A nanobody against coiled-coil-helix-coiled-coil-helix domain-containing protein 7

A phenylalanine stands out from a helix of the target, coiled-coil-helix-coiled-coil-helix domain-containing protein 7, in a site that mixes nonpolar and charged side chains. The binder is a 114-residue nanobody. All structures and binding effects described here are computed, and none is measured.

Target sequence: MSRNVQRLRDHDTNPCLAETDASRQCMDDNNYRKDMCASYFLKYKNCRKFWHAIMIQRRRDDVKPNMPTADERENILKSIGGTPY

Starting nanobody sequence: QVQLQESGGGLVQAGGSLRLSCAASGSDISGYLVGWYRQAPGKQREFVAISFSGLILYAGSVKGRFTISRDNAKNTVYLQMNSLEPEDTAVYYCNVLKKNKFYWGQGTQVTVSA

Structure prediction before any mutation:
């Protein structure tokens, strides 16, 4: 029986894994006070918006996979000078 | 292929405003992801604003002061820059993502003096 290894942490299907982890770490470090972590939540939200937009564009252009792999995402971010979130 | 040309840069005093334009030719950019980026000498290119299908993202440093917009009839993207500060000094670039490729303009210089 094979175990699904951390599908929520799959780098090829979760483009915002680092932002999720950063938000969780902030909450852990600040006794779960949401007001202390607003910037991390915003960064995560913007990460989701950005990669969703990329996926939609790739679908429109018939580029597979529609969600870029981790390697493709790294190249995209390099080409635009860093994360836009 | 898409060709982009920025314009509207210049010298402005702190607190002033400029409107940058990014005119596209060779292809219609309606409905595609477009963005503004800036690069100061010796620094990495920095995200400023992105627009896609009504979704708009701003860098924290410009939110509330800058506004991205489009005029699809003119195939043009704008960046309205208000309350400019010396740290906004940079070359500003627009881009568009089309067919899995980013197309970039040549940039327009914005200089904000104290």
């Amino acid at each position: 029986m094979s175990r699904n290894v951390q599908r929520l942490r799959d780098h090829d299907t979760n483009p915002c894994l680092a932002e999720t982890d950063a938000s969780r770490q902030c909450m852990d470090d600040n006794n779960y006070r949401k007001d202390m972590c607003a910037s991390y939540f915003l960064k995560y939200k913007n990460c989701r918006k950005f990669w969703h937009a990329i996926m939609i564009q790739r679908r429109r252009d018939d580029v597979k996979p529609n969600m870029p792999t981790a390697d493709e995402r790294e190249n995209i971010l390099k080409s635009i000078g860093g994360t836009p979130y | 292929q898409v060709q982009l040309q920025e314009s509207g840069g210049g010298l402005v005093q702190a607190g002033g405003s400029l409107r940058l334009s990014c005119a596209a030719s060779g292809s219609d950019i309606s409905g595609y992801l477009v963005g503004w980026y800036r690069q100061a000498p010796g620094k990495q290119r920095e995200f400023v604003a992105i627009s896609f299908s009504g979704l708009i993202l701003y860098a924290g440093s410009v939110k509330g002061r800058f506004t991205i917009s489009r005029d699809n009839a003119k195939n043009t993207v704008y960046l309205q820059m208000n309350s400019l500060e010396p740290e906004d000094t940079a070359v500003y670039y627009c881009n568009v993502l089309k067919k899995n490729k980013f197309y970039w303009g040549q940039g327009t210089q914005v200089t904000v003096s104290a």

Residues are numbered sequentially along each chain, without an antibody numbering scheme. At the start, the nanobody's three binding loops (CDR1, CDR2 and CDR3) meet the target between Asn46 and Val63, while CDR3 and the framework reach target residues from Ile76 to Pro84. Each trial mutates the working design, the best so far, and is compared with it.

Trial 1 combines L33S in CDR1 with F52L in CDR2, and the pair is predicted to bind worse. Ser33 keeps the backbone hydrogen bond to target Gln57, while Leu52 retains target Ala53 and exchanges Ile56 for Phe50. Binder Ile50 and Leu57 lose packing nearby. The cost cannot be assigned to either mutation, and neither is kept.

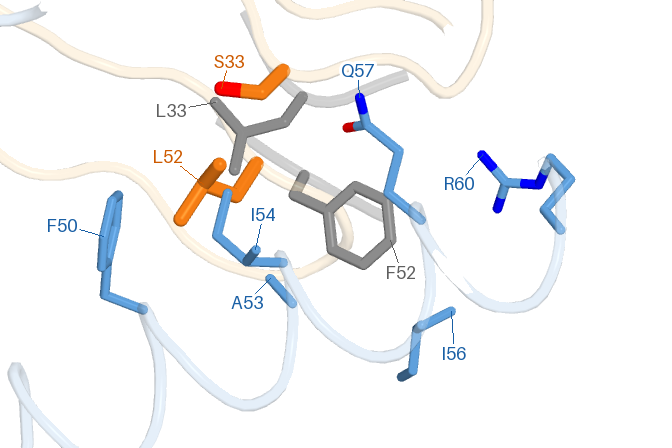
F52L and L33S near target Phe50, Ala53, Ile56 and Gln57, with old side chains gray, new ones orange and target residues blue. Only one of the repeated predictions is pictured each time, with dashes for its possible hydrogen bonds; some don't hold up in repeat predictions, and the text doesn't count them.

Trial 2 makes L55S in CDR2 and L97F in CDR3, and predicted affinity is higher. Position 55 has no steady contact before or after. Leu97 touches only target Gln57, whereas Phe97 also reaches Ile54 and Arg58, plausibly because a broad ring covers more of the helix. The trial does not separate the two effects, and both mutations enter the working design.

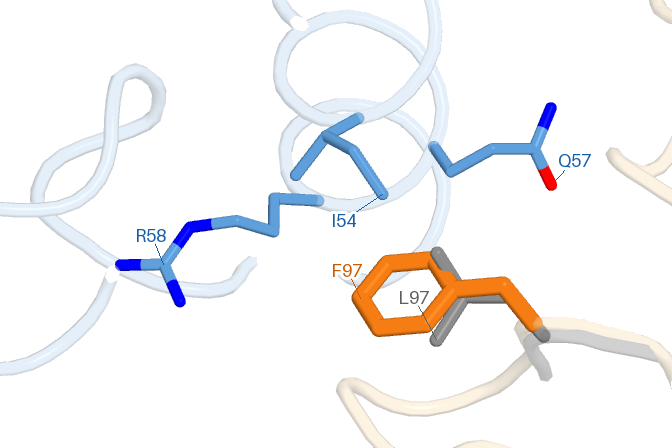
L97F with target Ile54, Gln57 and Arg58.

In trial 3, L33R with N100T in CDR3 is expected to reduce affinity sharply. Leu33 lies against target Phe50, Ala53 and Ile54, but Arg33 retains only Phe50 and brings a charge to a nonpolar patch. Thr100 still touches target Val63 but lacks the hydrogen bond from Asn100 to target Arg58. Either loss could matter, and both mutations are dropped.

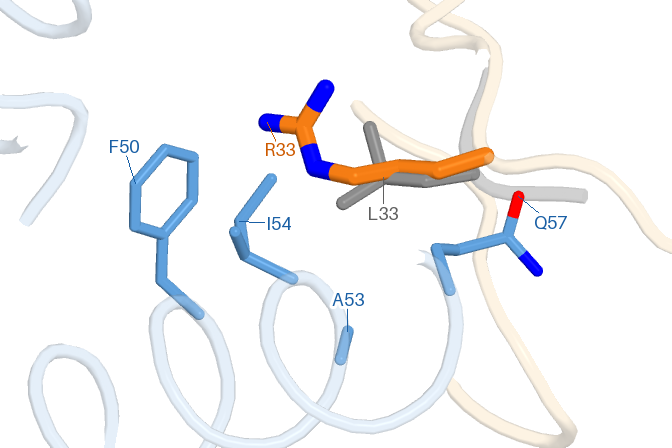
L33R with target Phe50, Ala53, Ile54 and Gln57.

Trial 4 pairs Y32N in CDR1 with F52L and is superior by the score. Tyr32 rests on target Gln57 and Arg60; the smaller Asn32 instead hydrogen-bonds to Gln57, as suits two amides. Leu52 shifts its packing from target Ala53, Ile56 and Gln57 to Lys49, Phe50 and Ala53. Both are carried forward. F52L also appears in trial 1, so its presence alone does not decide an outcome.

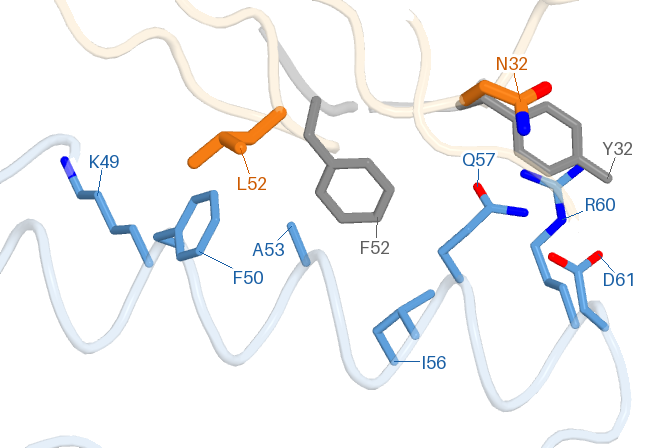
F52L and Y32N with target Lys49, Phe50, Ala53, Gln57 and Arg60.

Trial 5, L33F with L57H in CDR2, is predicted to be deleterious. Phe33 adds target Ala53 and Gln57 to the contacts of Leu33, and His57 keeps target Asn46 while hydrogen-bonding to the Pro84 backbone. However, binder Leu52 loses target Lys49 and Phe50, and binder Ile50 loses Pro84. The new side chains may displace their neighbors, and the pair is discarded.

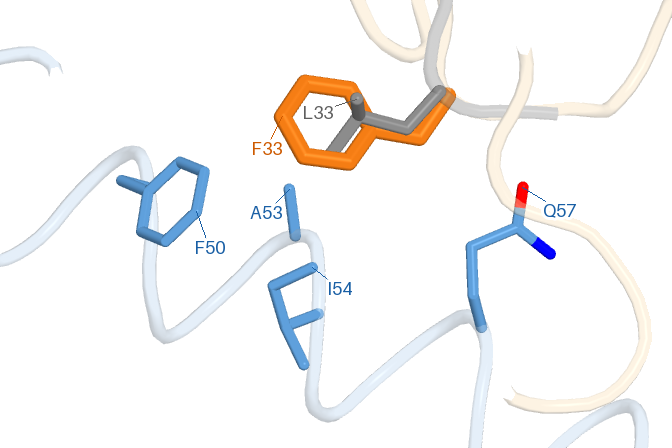
L33F with target Phe50, Ala53, Ile54 and Gln57.

Trial 6 introduces K99R in CDR3, which is predicted to be neutral. Both residues hydrogen-bond to target Asp61 through the backbone, so exchanging one basic side chain for another probably changes little. Lys99 stays.

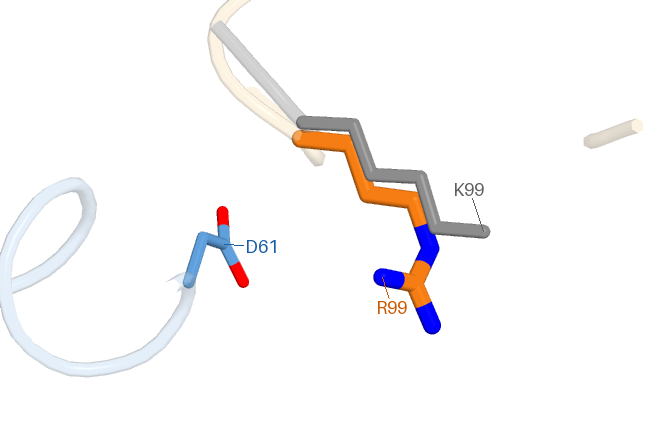
K99R with target Asp61.

With F97Q in trial 7, predicted affinity is much lower. Gln97 still meets target Gln57 but loses Ile54, whose branched hydrocarbon is a poor partner for an amide. This single mutation shows that position 97 matters, and Phe97 is retained.

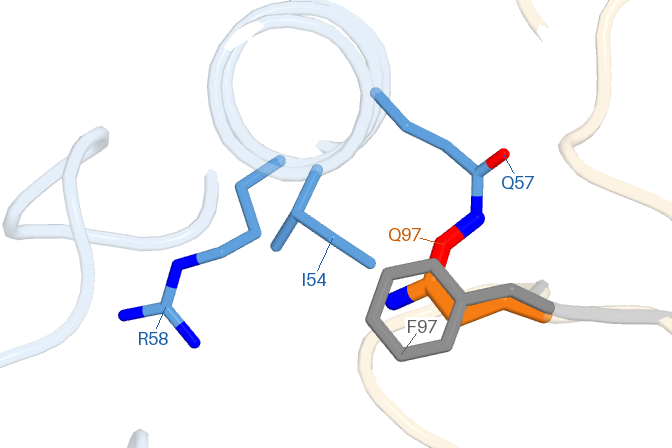
F97Q with target Ile54, Gln57 and Arg58.

Trial 8 tests L52N and leaves predicted affinity about the same. Asn52 gives up target Lys49 and Phe50 and only grazes Ala53. Binder Leu57 picks up Phe50 and binder Leu33 regains a backbone hydrogen bond to target Gln57, which may compensate. The working design keeps Leu52.

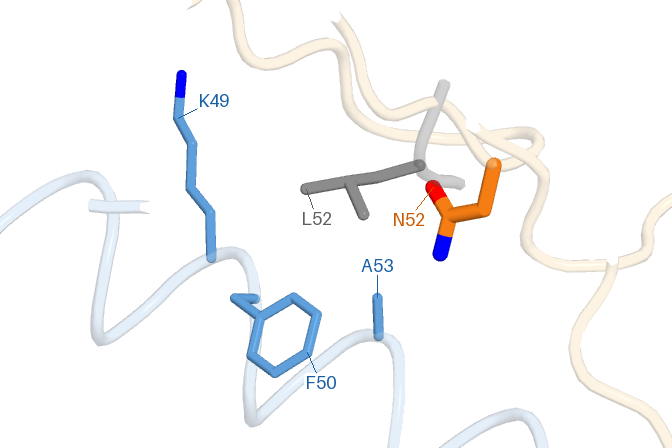
L52N with target Lys49, Phe50 and Ala53.

In trial 9, L33P is expected to enhance affinity. Leu33 contacts target Phe50 and Ile54, whereas Pro33 sits against Ala53 and Gln57. Binder Asn32, Phe97 and Lys99 gain packing on target Gln57, Ile76 and Asp61, respectively. The compact, rigid proline may help CDR1 and CDR3 settle against the target, and it joins the working design.

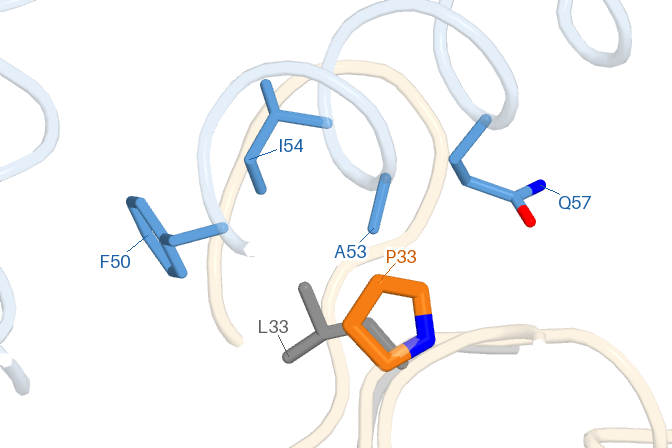
L33P with target Phe50, Ala53, Ile54 and Gln57.

Trial 10 combines L52P and L57D and is predicted to bind far worse. Pro52 loses target Phe50 and scarcely reaches Lys49 and Ala53. Asp57 only brushes target Asn46, where leucine packs, and forms no salt bridge with Lys49. Since Asn52 is tolerated, lost packing at 52 seems an insufficient explanation; a distorted loop or the new charge may contribute. Neither mutation is adopted.

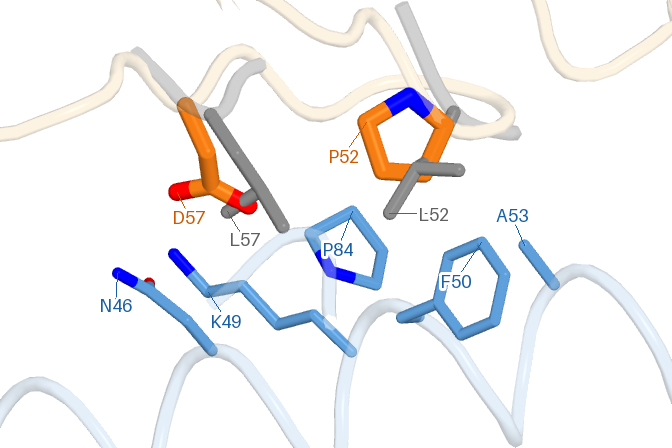
L57D and L52P with target Asn46, Lys49, Phe50 and Ala53.

Trial 11 makes S53G in CDR2, with no appreciable change in the score. Binder Ser53 has only marginal contact with target Ala53 and Arg60, so glycine removes little. The serine remains.

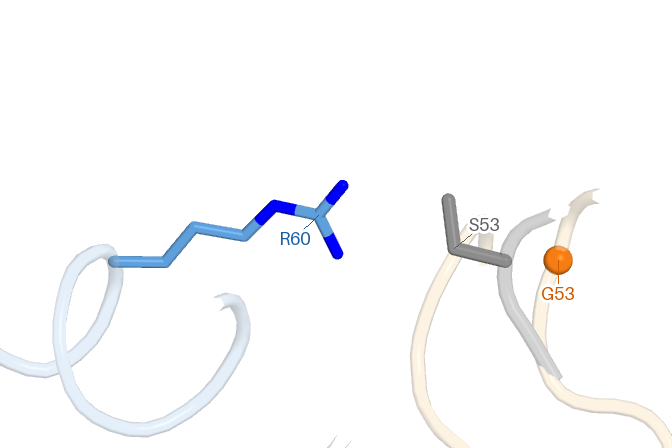
S53G with target Arg60.

Trial 12, P33Y with F102I in CDR3, is strongly inferior by the score. Tyr33 trades the packing of proline on target Ala53 and Gln57 for Phe50, Ile80 and a backbone hydrogen bond to Gln57. Ile102 keeps target Ile80 and adds Ser79 but loses Phe50 and Ile76. New hydrogen bonds from framework Tyr37 to the target backbone do not rescue the pair, which may fit the helices less well and is dropped.

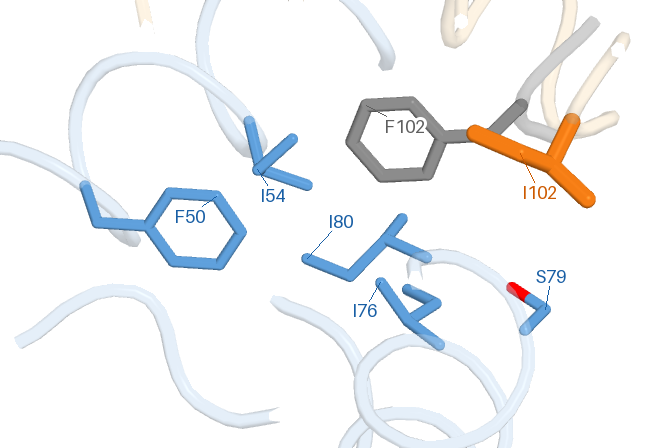
F102I with target Phe50, Ile76, Ser79 and Ile80.

F97M, in trial 13, is predicted to be strongly deleterious. Phe97 spans target Ile54, Gln57, Arg58 and Ile76, while Met97 holds only Ile54. Nonpolar character alone appears insufficient here, as a flexible chain lacks the broad face of the ring. Phe97 stays.

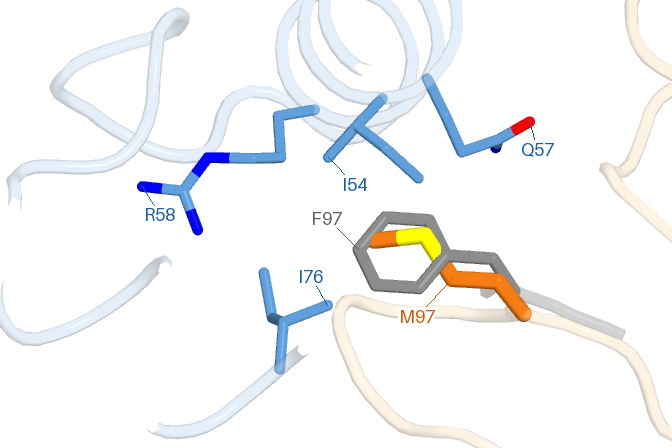
F97M with target Ile54, Gln57, Arg58 and Ile76.

Trial 14 introduces S53D, and predicted affinity is essentially unchanged. Asp53 turns a glancing contact with target Arg60 into a salt bridge. Such a pair at the interface edge may only repay the cost of shedding water, and the mutation is not kept.

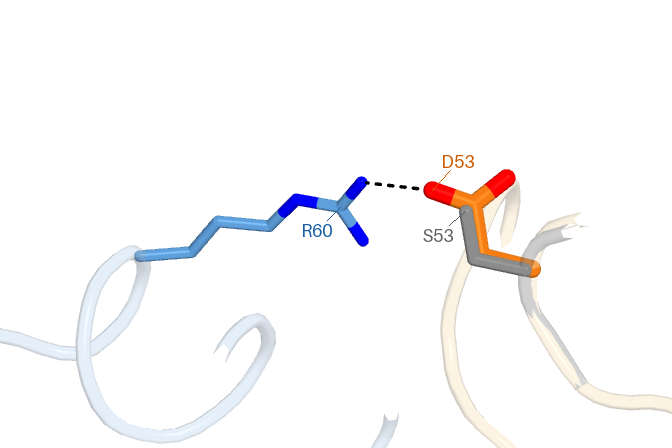
S53D with target Arg60.

Trial 15 joins L52Y to F97L and is expected to reduce affinity greatly. Tyr52 touches the same target residues as Leu52. Leu97 keeps target Ile54 and Gln57 but loses Arg58 and Ile76. The earlier single mutations make position 97 the likelier cause, though this trial does not isolate it. The working design is unchanged.

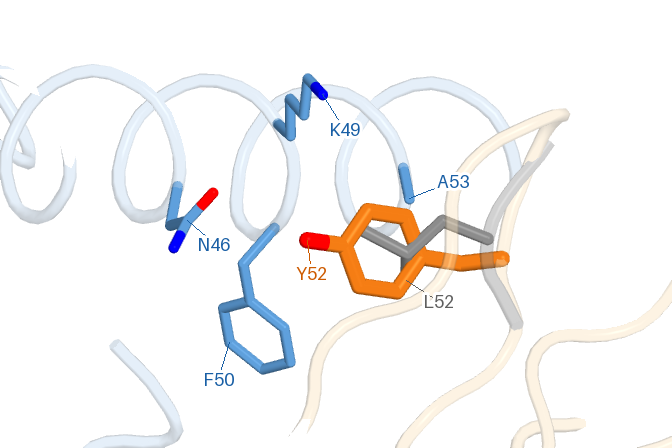
L52Y with target Asn46, Lys49, Phe50 and Ala53.

In trial 16, F97S with N100D is predicted to bind much worse. Ser97 barely reaches target Gln57 and leaves the rest of the ring's footprint uncovered. Asp100 loses both the hydrogen bond to target Arg58 and the contact with Val63, although its charge complements arginine. CDR3 thus lets go at both positions, and both mutations are discarded.

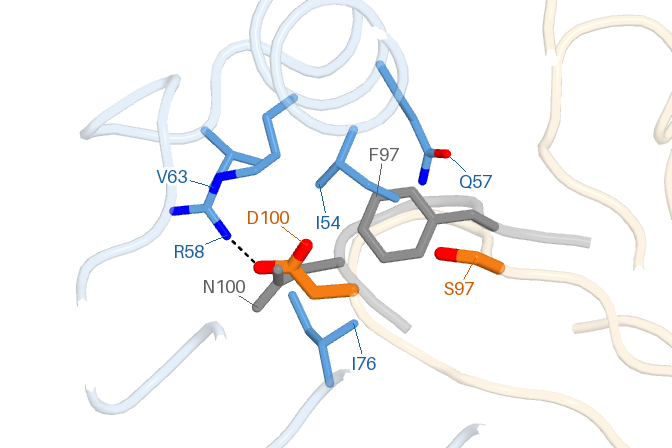
F97S and N100D with target Ile54, Gln57, Arg58, Val63 and Ile76.

Trial 17 tests F102Y, which is predicted to be neutral. Tyr102 keeps target Ile80 but loses Phe50 and Ile76, while binder Ile50 regains target Pro84. An aromatic ring on Ile80 may be enough at this position. Phe102 is retained.

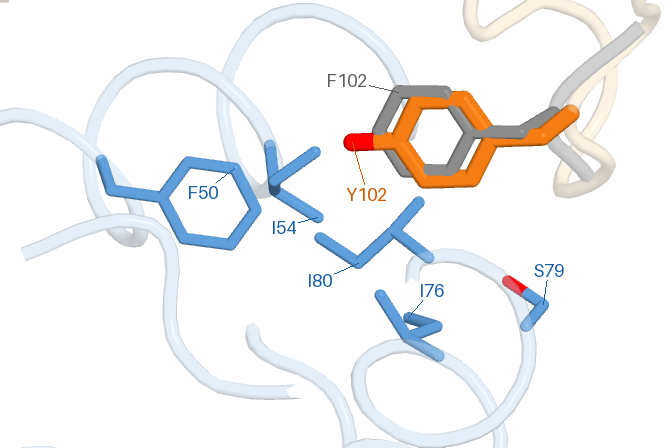
F102Y with target Phe50, Ile76 and Ile80.

Trial 18 combines S55G with F102Y and scores about level with the working design. Tyr102 behaves as before. Gly55 loses the contact that Ser55 now makes with target Lys49, but binder Leu57 takes it up, suggesting that the serine is dispensable. Neither mutation is carried forward.

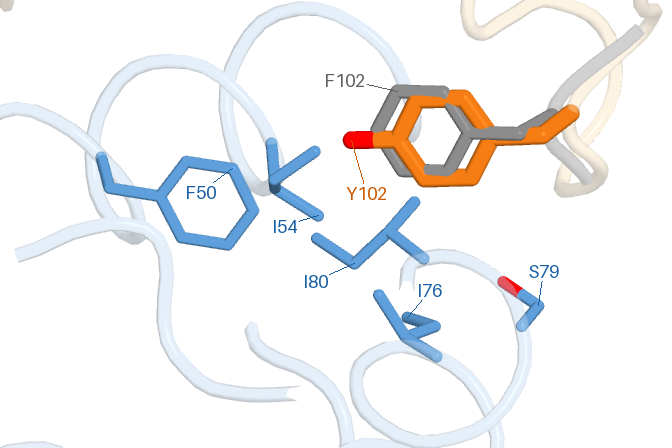
F102Y with target Phe50, Ile76, Ser79 and Ile80.

The best design overall is that of trial 9, carrying Y32N, L33P, F52L, L55S and L97F. It is predicted to bind far better than the starting nanobody, and its interface is modelled with confidence.

Final nanobody sequence: QVQLQESGGGLVQAGGSLRLSCAASGSDISGNPVGWYRQAPGKQREFVAISLSGSILYAGSVKGRFTISRDNAKNTVYLQMNSLEPEDTAVYYCNVFKKNKFYWGQGTQVTVSA

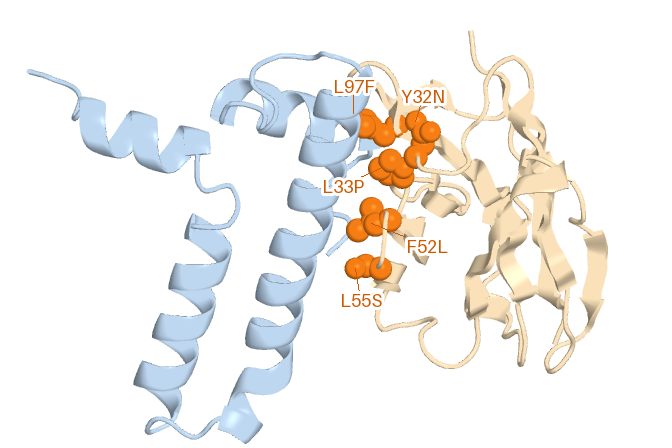
The final complex, with the target pale blue, the binder pale orange and side chains that differ from the start as orange spheres.

The predictions favor, above all, a broad aromatic side chain at binder position 97, covering target Ile54, Gln57, Arg58 and Ile76. Phenylalanine serves here, while glutamine and methionine are each strongly disfavored, as are pairs containing leucine or serine. At position 33 they favor a compact proline against target Ala53 and Gln57, beside Asn32. Serine, arginine, phenylalanine and tyrosine at 33 all occur in inferior designs, though always with a second mutation.

Around this core, the favored design keeps phenylalanine at 102 on target Ile80, with tyrosine tolerated, and framework Tyr37 and Trp104 cover the same residue. Binder Asn100 hydrogen-bonds to target Arg58 and binder Leu57 rests on target Asn46; replacements of either appear only in inferior pairs. Binder positions 53, 55 and 99 accept the mutations tried, and 52 accepts leucine or asparagine, though proline there is suspect. The predictions reward close packing on the helices and argue against giving it up for added charges or hydrogen bonds at the rim.